Student: The target is a DUF1652 domain-containing protein from an unclassified Pseudomonas, possibly just one domain of it: MFLSALELRNIVESSFLPKRCQCTLSPDLSMTVKVYSDRETDHLDLMVTGINAKHLNGCREINDLIAGLRSEMQHREANRPLHPDRKAL

The starting nanobody is: QVQLQESGGGLVQPGGSLRLSCTASESDIVILEAGWYRQISGKERELVARIDIQEDKTDYSDSVKGRFTITRDNTKNTVYLQMNSLKRGDTAVYYCNARLLLPRGAEDIWGQGTQVTVSS

Tutor: All structures and binding effects here are computed estimates, with no experimental test behind them.

Student: Numbering each chain sequentially, the first step is R99→K in the binder's CDR3. The arginine forms a salt bridge with target E72 and rests against H75. What happens?

Tutor: The variant underperforms badly in silico, and no reliable pose emerges. Lysine keeps the charge, so the site probably needs arginine's reach or its flat guanidinium group, which offers several hydrogen bonds.

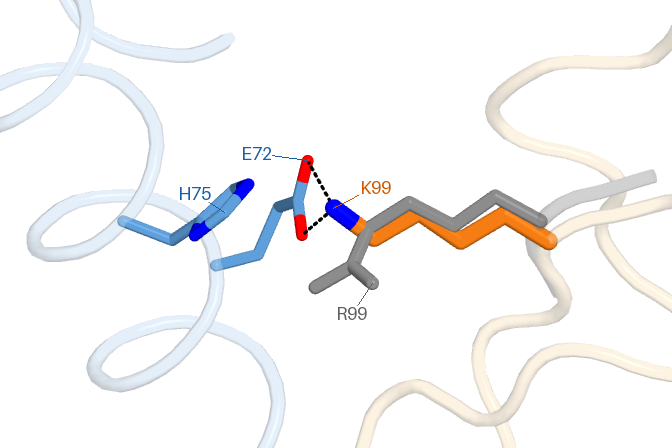
Binder R99→K near target E72 and H75, with the old side chain gray, the new one orange and target residues blue. The close-ups each come from a single predicted structure, whose polar contacts are dashed; the text goes by what most predictions agree on, which may be fewer bonds.

Student: What about P103→L? This CDR3 proline lies against target D64.

Tutor: The modelled interface deteriorates sharply. Leucine only grazes D64, and binder R104 loses its backbone hydrogen bond, packing and salt bridge with that residue. Proline's rigid ring may be shaping the loop.

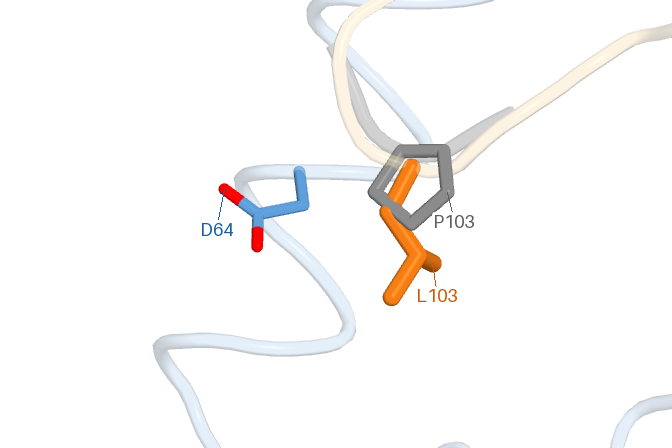
P103→L beside target D64.

Student: And A106→V, also in CDR3, where the alanine just brushes target E72?

Tutor: That is a better predicted binder and becomes the incumbent. The pose shifts, V106 settles against target G68, and binder L101 gains contact with target I51. Glycine leaves an exposed patch on a helix, which valine plausibly covers better than alanine. Binder P103 and R104 give up their packing with D64, and R104 its backbone hydrogen bond, so those contacts appear dispensable in this pose.

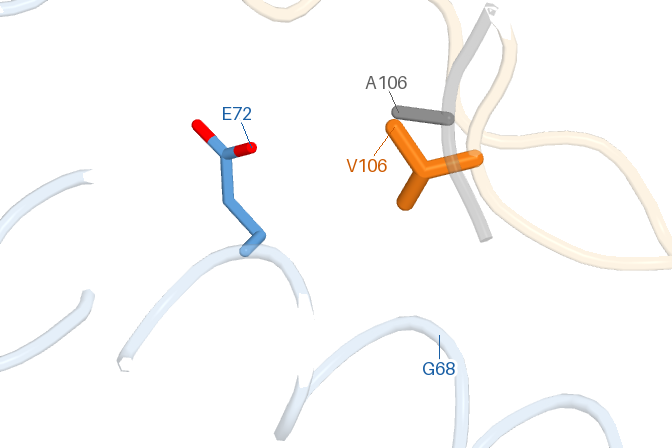
A106→V with target G68 and E72.

Student: With V106 in place, how does I29→V fare? This CDR1 isoleucine has no stable contact with the target.

Tutor: Predicted binding is essentially unchanged, so I29 stays. The pose moves, but valine makes no stable contact either, suggesting that the missing methyl group matters little.

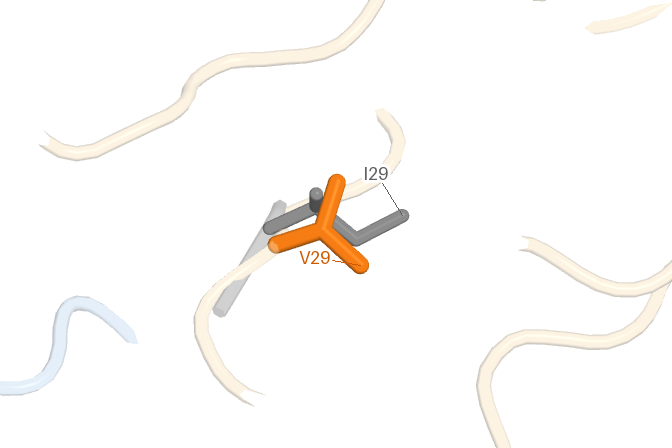
I29→V, with no target residue close enough to draw.

Student: Next is E33→F in CDR1. In the incumbent, the glutamate only skims target L82.

Tutor: It is far inferior by the score. Phenylalanine does lie against target H75 and R76, but the pose shifts and binder D28 loses its hydrogen bond and packing with target N52. Accommodating the ring may pull CDR1 out of place.

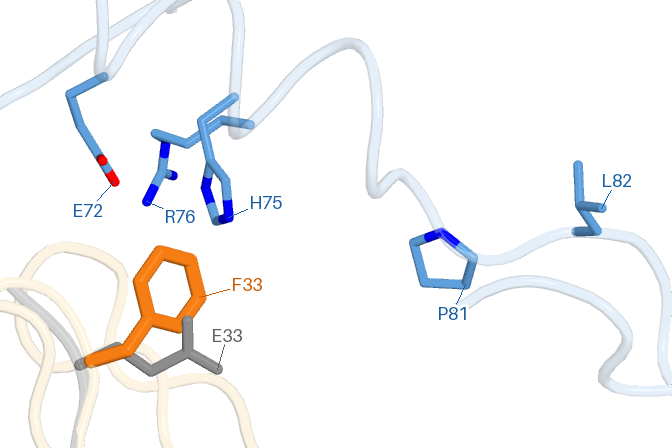
E33→F among target E72, H75, R76, P81 and L82.

Student: What does R99→K do in the V106 background? The arginine still pairs with target E72 and touches H75.

Tutor: It is predicted to weaken binding greatly, again without a dependable pose. The same result in both backgrounds suggests that positive charge alone is insufficient here.

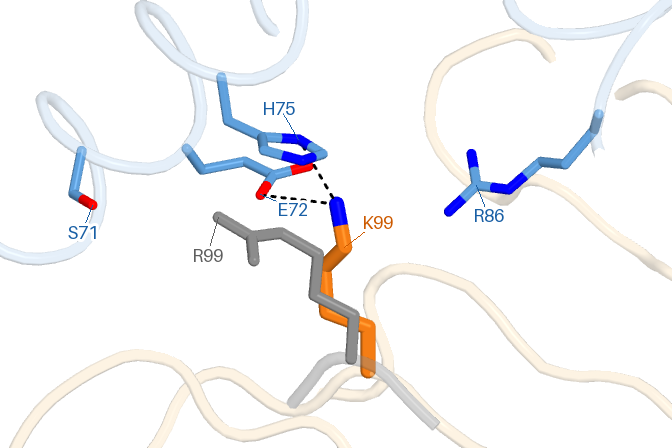
R99→K with target S71, E72, H75 and R86.

Student: E55→K reverses the charge of a CDR2 residue that forms a salt bridge with target R76. How does it compare?

Tutor: It comes out about level with the incumbent, which is retained. The bridge disappears and lysine hardly reaches R76. That ion pair seems to contribute little, perhaps because water competes for it.

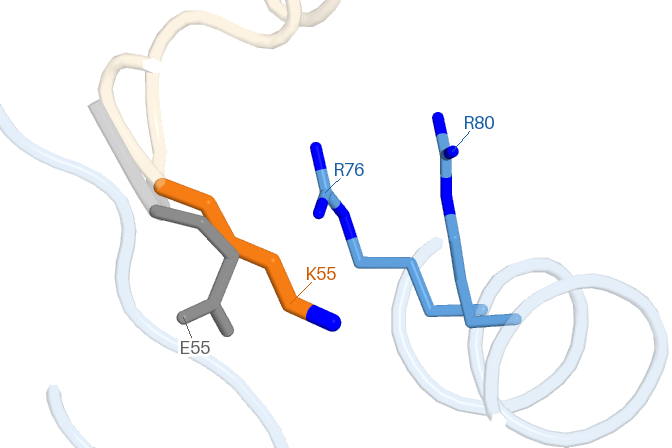
E55→K near target R76 and R80.

Student: And D52→S? This CDR2 aspartate also bridges to target R76, and it rests against L82.

Tutor: The serine variant is a poorer predicted binder. Small and neutral, serine keeps only a faint contact with R76 and loses L82. Of the two acidic partners of R76, D52 appears to matter more, though the lost packing may contribute too.

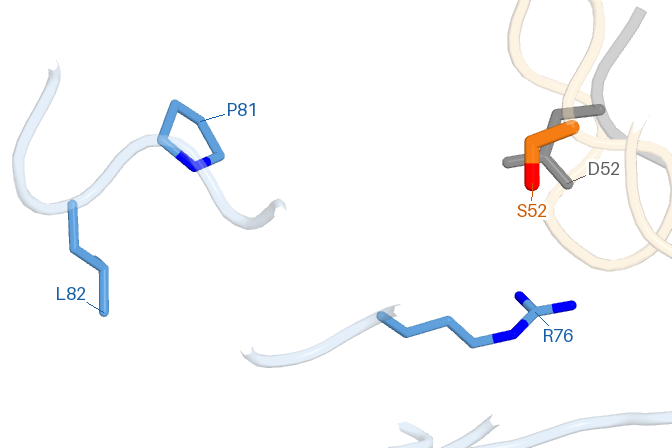
D52→S with target R76, P81 and L82.

Student: What about V106→Q, replacing the valine that covers target G68?

Tutor: The modelled interface deteriorates severely. Glutamine finds no lasting contact, and binder R99 now sits near the similarly charged target R76. With alanine also ranking below valine, this spot seems to suit a compact, branched, nonpolar side chain.

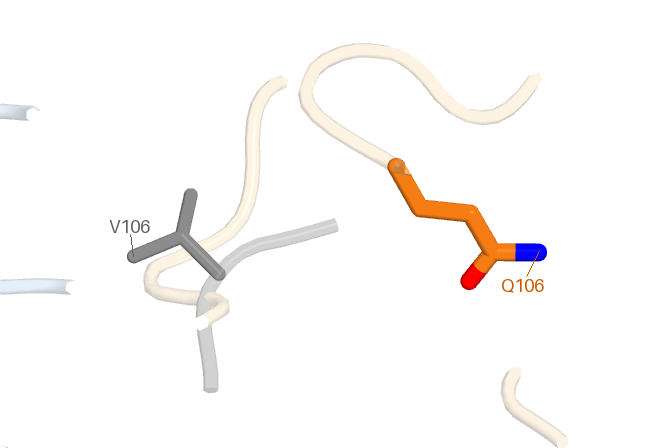
V106→Q, with the old binder laid onto the new pose and no target residue close enough to draw.

Student: Then comes I53→P in CDR2, where the isoleucine has no persistent target contact.

Tutor: This outperforms the incumbent in silico and is carried forward. Proline makes no such contact either, but the pose shifts. Binder L32 gains a backbone hydrogen bond to target R76, and R99 adds packing with E72. The gain comes despite R99 nearing R76 and E55 losing its salt bridge. Proline restricts the backbone, so it may help by setting the loop's shape.

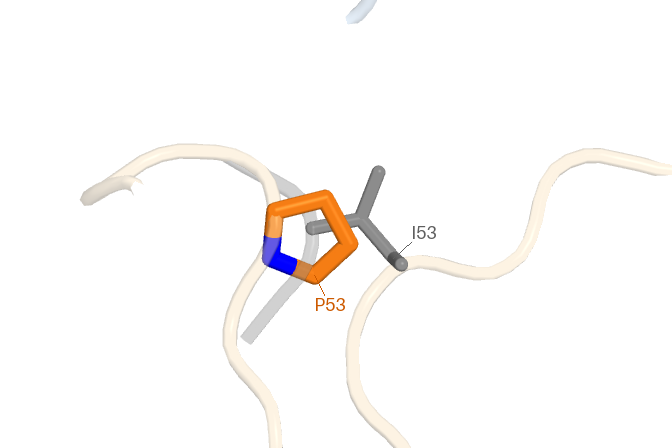
I53→P, with no target residue within drawing range.

Student: With V106 and P53 in place, what does E33→V do? The glutamate now just grazes target R76.

Tutor: The score scarcely moves, and E33 stays. Valine brushes R76 just as lightly. The charge looks unnecessary, so the earlier trouble with phenylalanine more likely comes from its bulk.

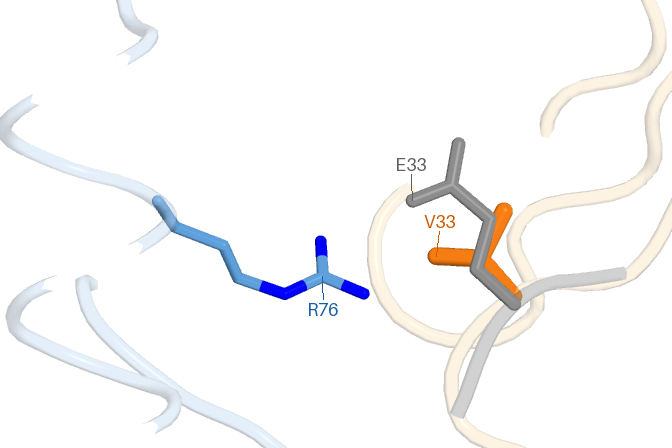
E33→V beside target R76.

Student: How about V30→W? This CDR1 valine nestles against target V48 and I51.

Tutor: Tryptophan gives a much poorer predicted binder, with no trustworthy pose to inspect. Those hydrophobic strand residues suit valine, and the large indole ring probably cannot fit the same space.

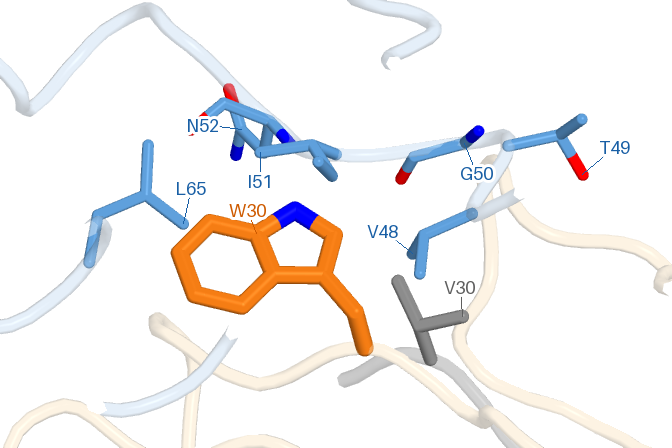
V30→W with target V48, T49, G50, I51, N52 and L65.

Student: The next step combines E33→Y and E55→N. Both glutamates have only glancing contact with target R76.

Tutor: Together they are predicted to weaken binding substantially. Neither new residue holds a target contact, the pose shifts, and binder L101 leaves target I51. R99 also moves away from R76, evidently without compensating. An aromatic residue at 33 is a suspect, given phenylalanine's result, but the substitutions are not tested separately.

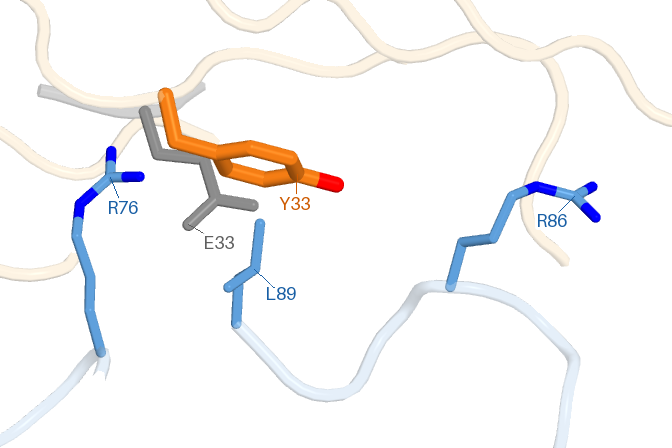
E33→Y with target R76, R86 and L89.

Student: What about L102→T together with G105→S? Neither CDR3 residue touches the target consistently.

Tutor: The pair is superior by the score, and both join the incumbent. The pose shifts, yet neither new residue makes a steady contact, so contacts do not explain the gain. Threonine may suit an exposed position and serine may limit loop flexibility, but neither can be credited alone.

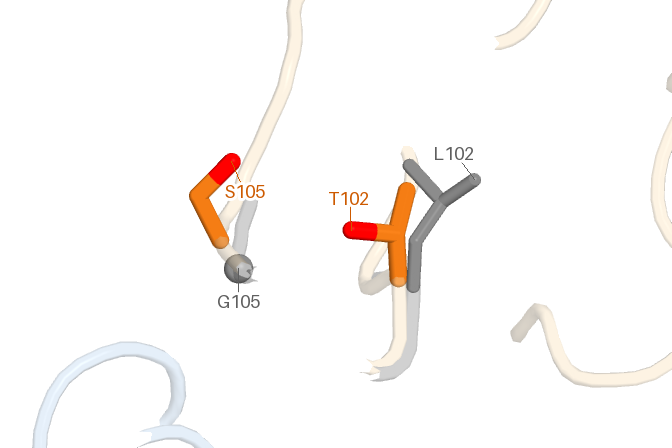
G105→S and L102→T, with no target residue near enough to draw.

Student: On that incumbent, what follows from R99→M? The arginine lies against target E72 and H75, forms a salt bridge with E72, and sits near R76.

Tutor: It underperforms in silico by a wide margin. Methionine keeps the H75 contact but loses E72, and the shifted pose brings binder E33 near that same acidic residue. Considering lysine too, the site seems to need both arginine's charge and its geometry.

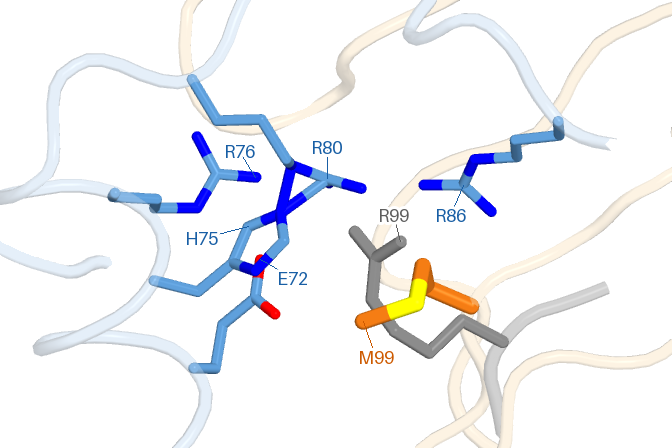
R99→M with target E72, H75, R76, R80 and R86.

Student: And D28→E with L32→F, both in CDR1? D28 touches and hydrogen-bonds to target N52. L32 rests against target V48 and E72, while its backbone hydrogen-bonds to R76.

Tutor: The modelled interface deteriorates greatly. Both new residues keep those contacts, but the pose shifts. Binder R99 loses its packing with E72 and moves away from R76, and L101 loses I51. The larger side chains may push CDR3 off its seat, though their separate effects are unknown.

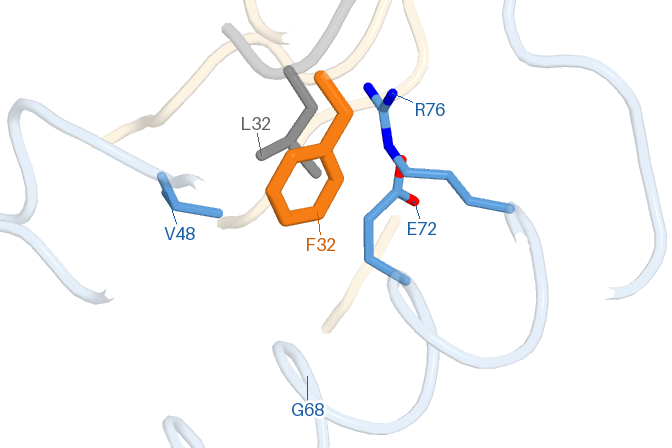
L32→F with target V48, G68, E72 and R76.

Student: Which design is best overall?

Tutor: The one carrying A106→V, I53→P, L102→T and G105→S. It is a far better predicted binder than the start, with a confidently modelled interface.

Its sequence is: QVQLQESGGGLVQPGGSLRLSCTASESDIVILEAGWYRQISGKERELVARIDPQEDKTDYSDSVKGRFTITRDNTKNTVYLQMNSLKRGDTAVYYCNARLLTPRSVEDIWGQGTQVTVSS

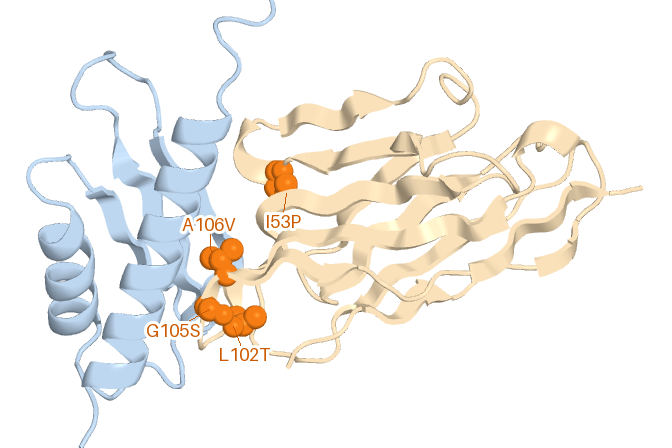
The final complex, with the target pale blue, the binder pale orange and side chains that differ from the start as orange spheres.

Student: So what does this target want from a binder?

Tutor: The predictions favor modestly sized nonpolar side chains over its strand and neighboring helix. Binder V30 covers target V48 and I51, L32 meets V48 and E72, L101 spans I51 and G68, and V106 also covers G68.

Around that patch, they favor arginine at binder 99 for target E72 and H75, and aspartate at binder 52 for target R76. Binder D28 hydrogen-bonds to target N52. Binder Q54 lies against target L46, M47 and R76, hydrogen-bonding to R76 and the M47 backbone, although no step tests it. Away from direct contact, the models prefer P53 and the T102 and S105 pair, possibly for loop shape, while the negative charges at binder 33 and 55 each appear optional.

They disfavor lysine or methionine at binder 99, serine at 52, glutamine at 106 and, in the starting pose, leucine at 103. Aromatic bulk in CDR1 also looks best avoided, most clearly at 30 and 33, and possibly at 32.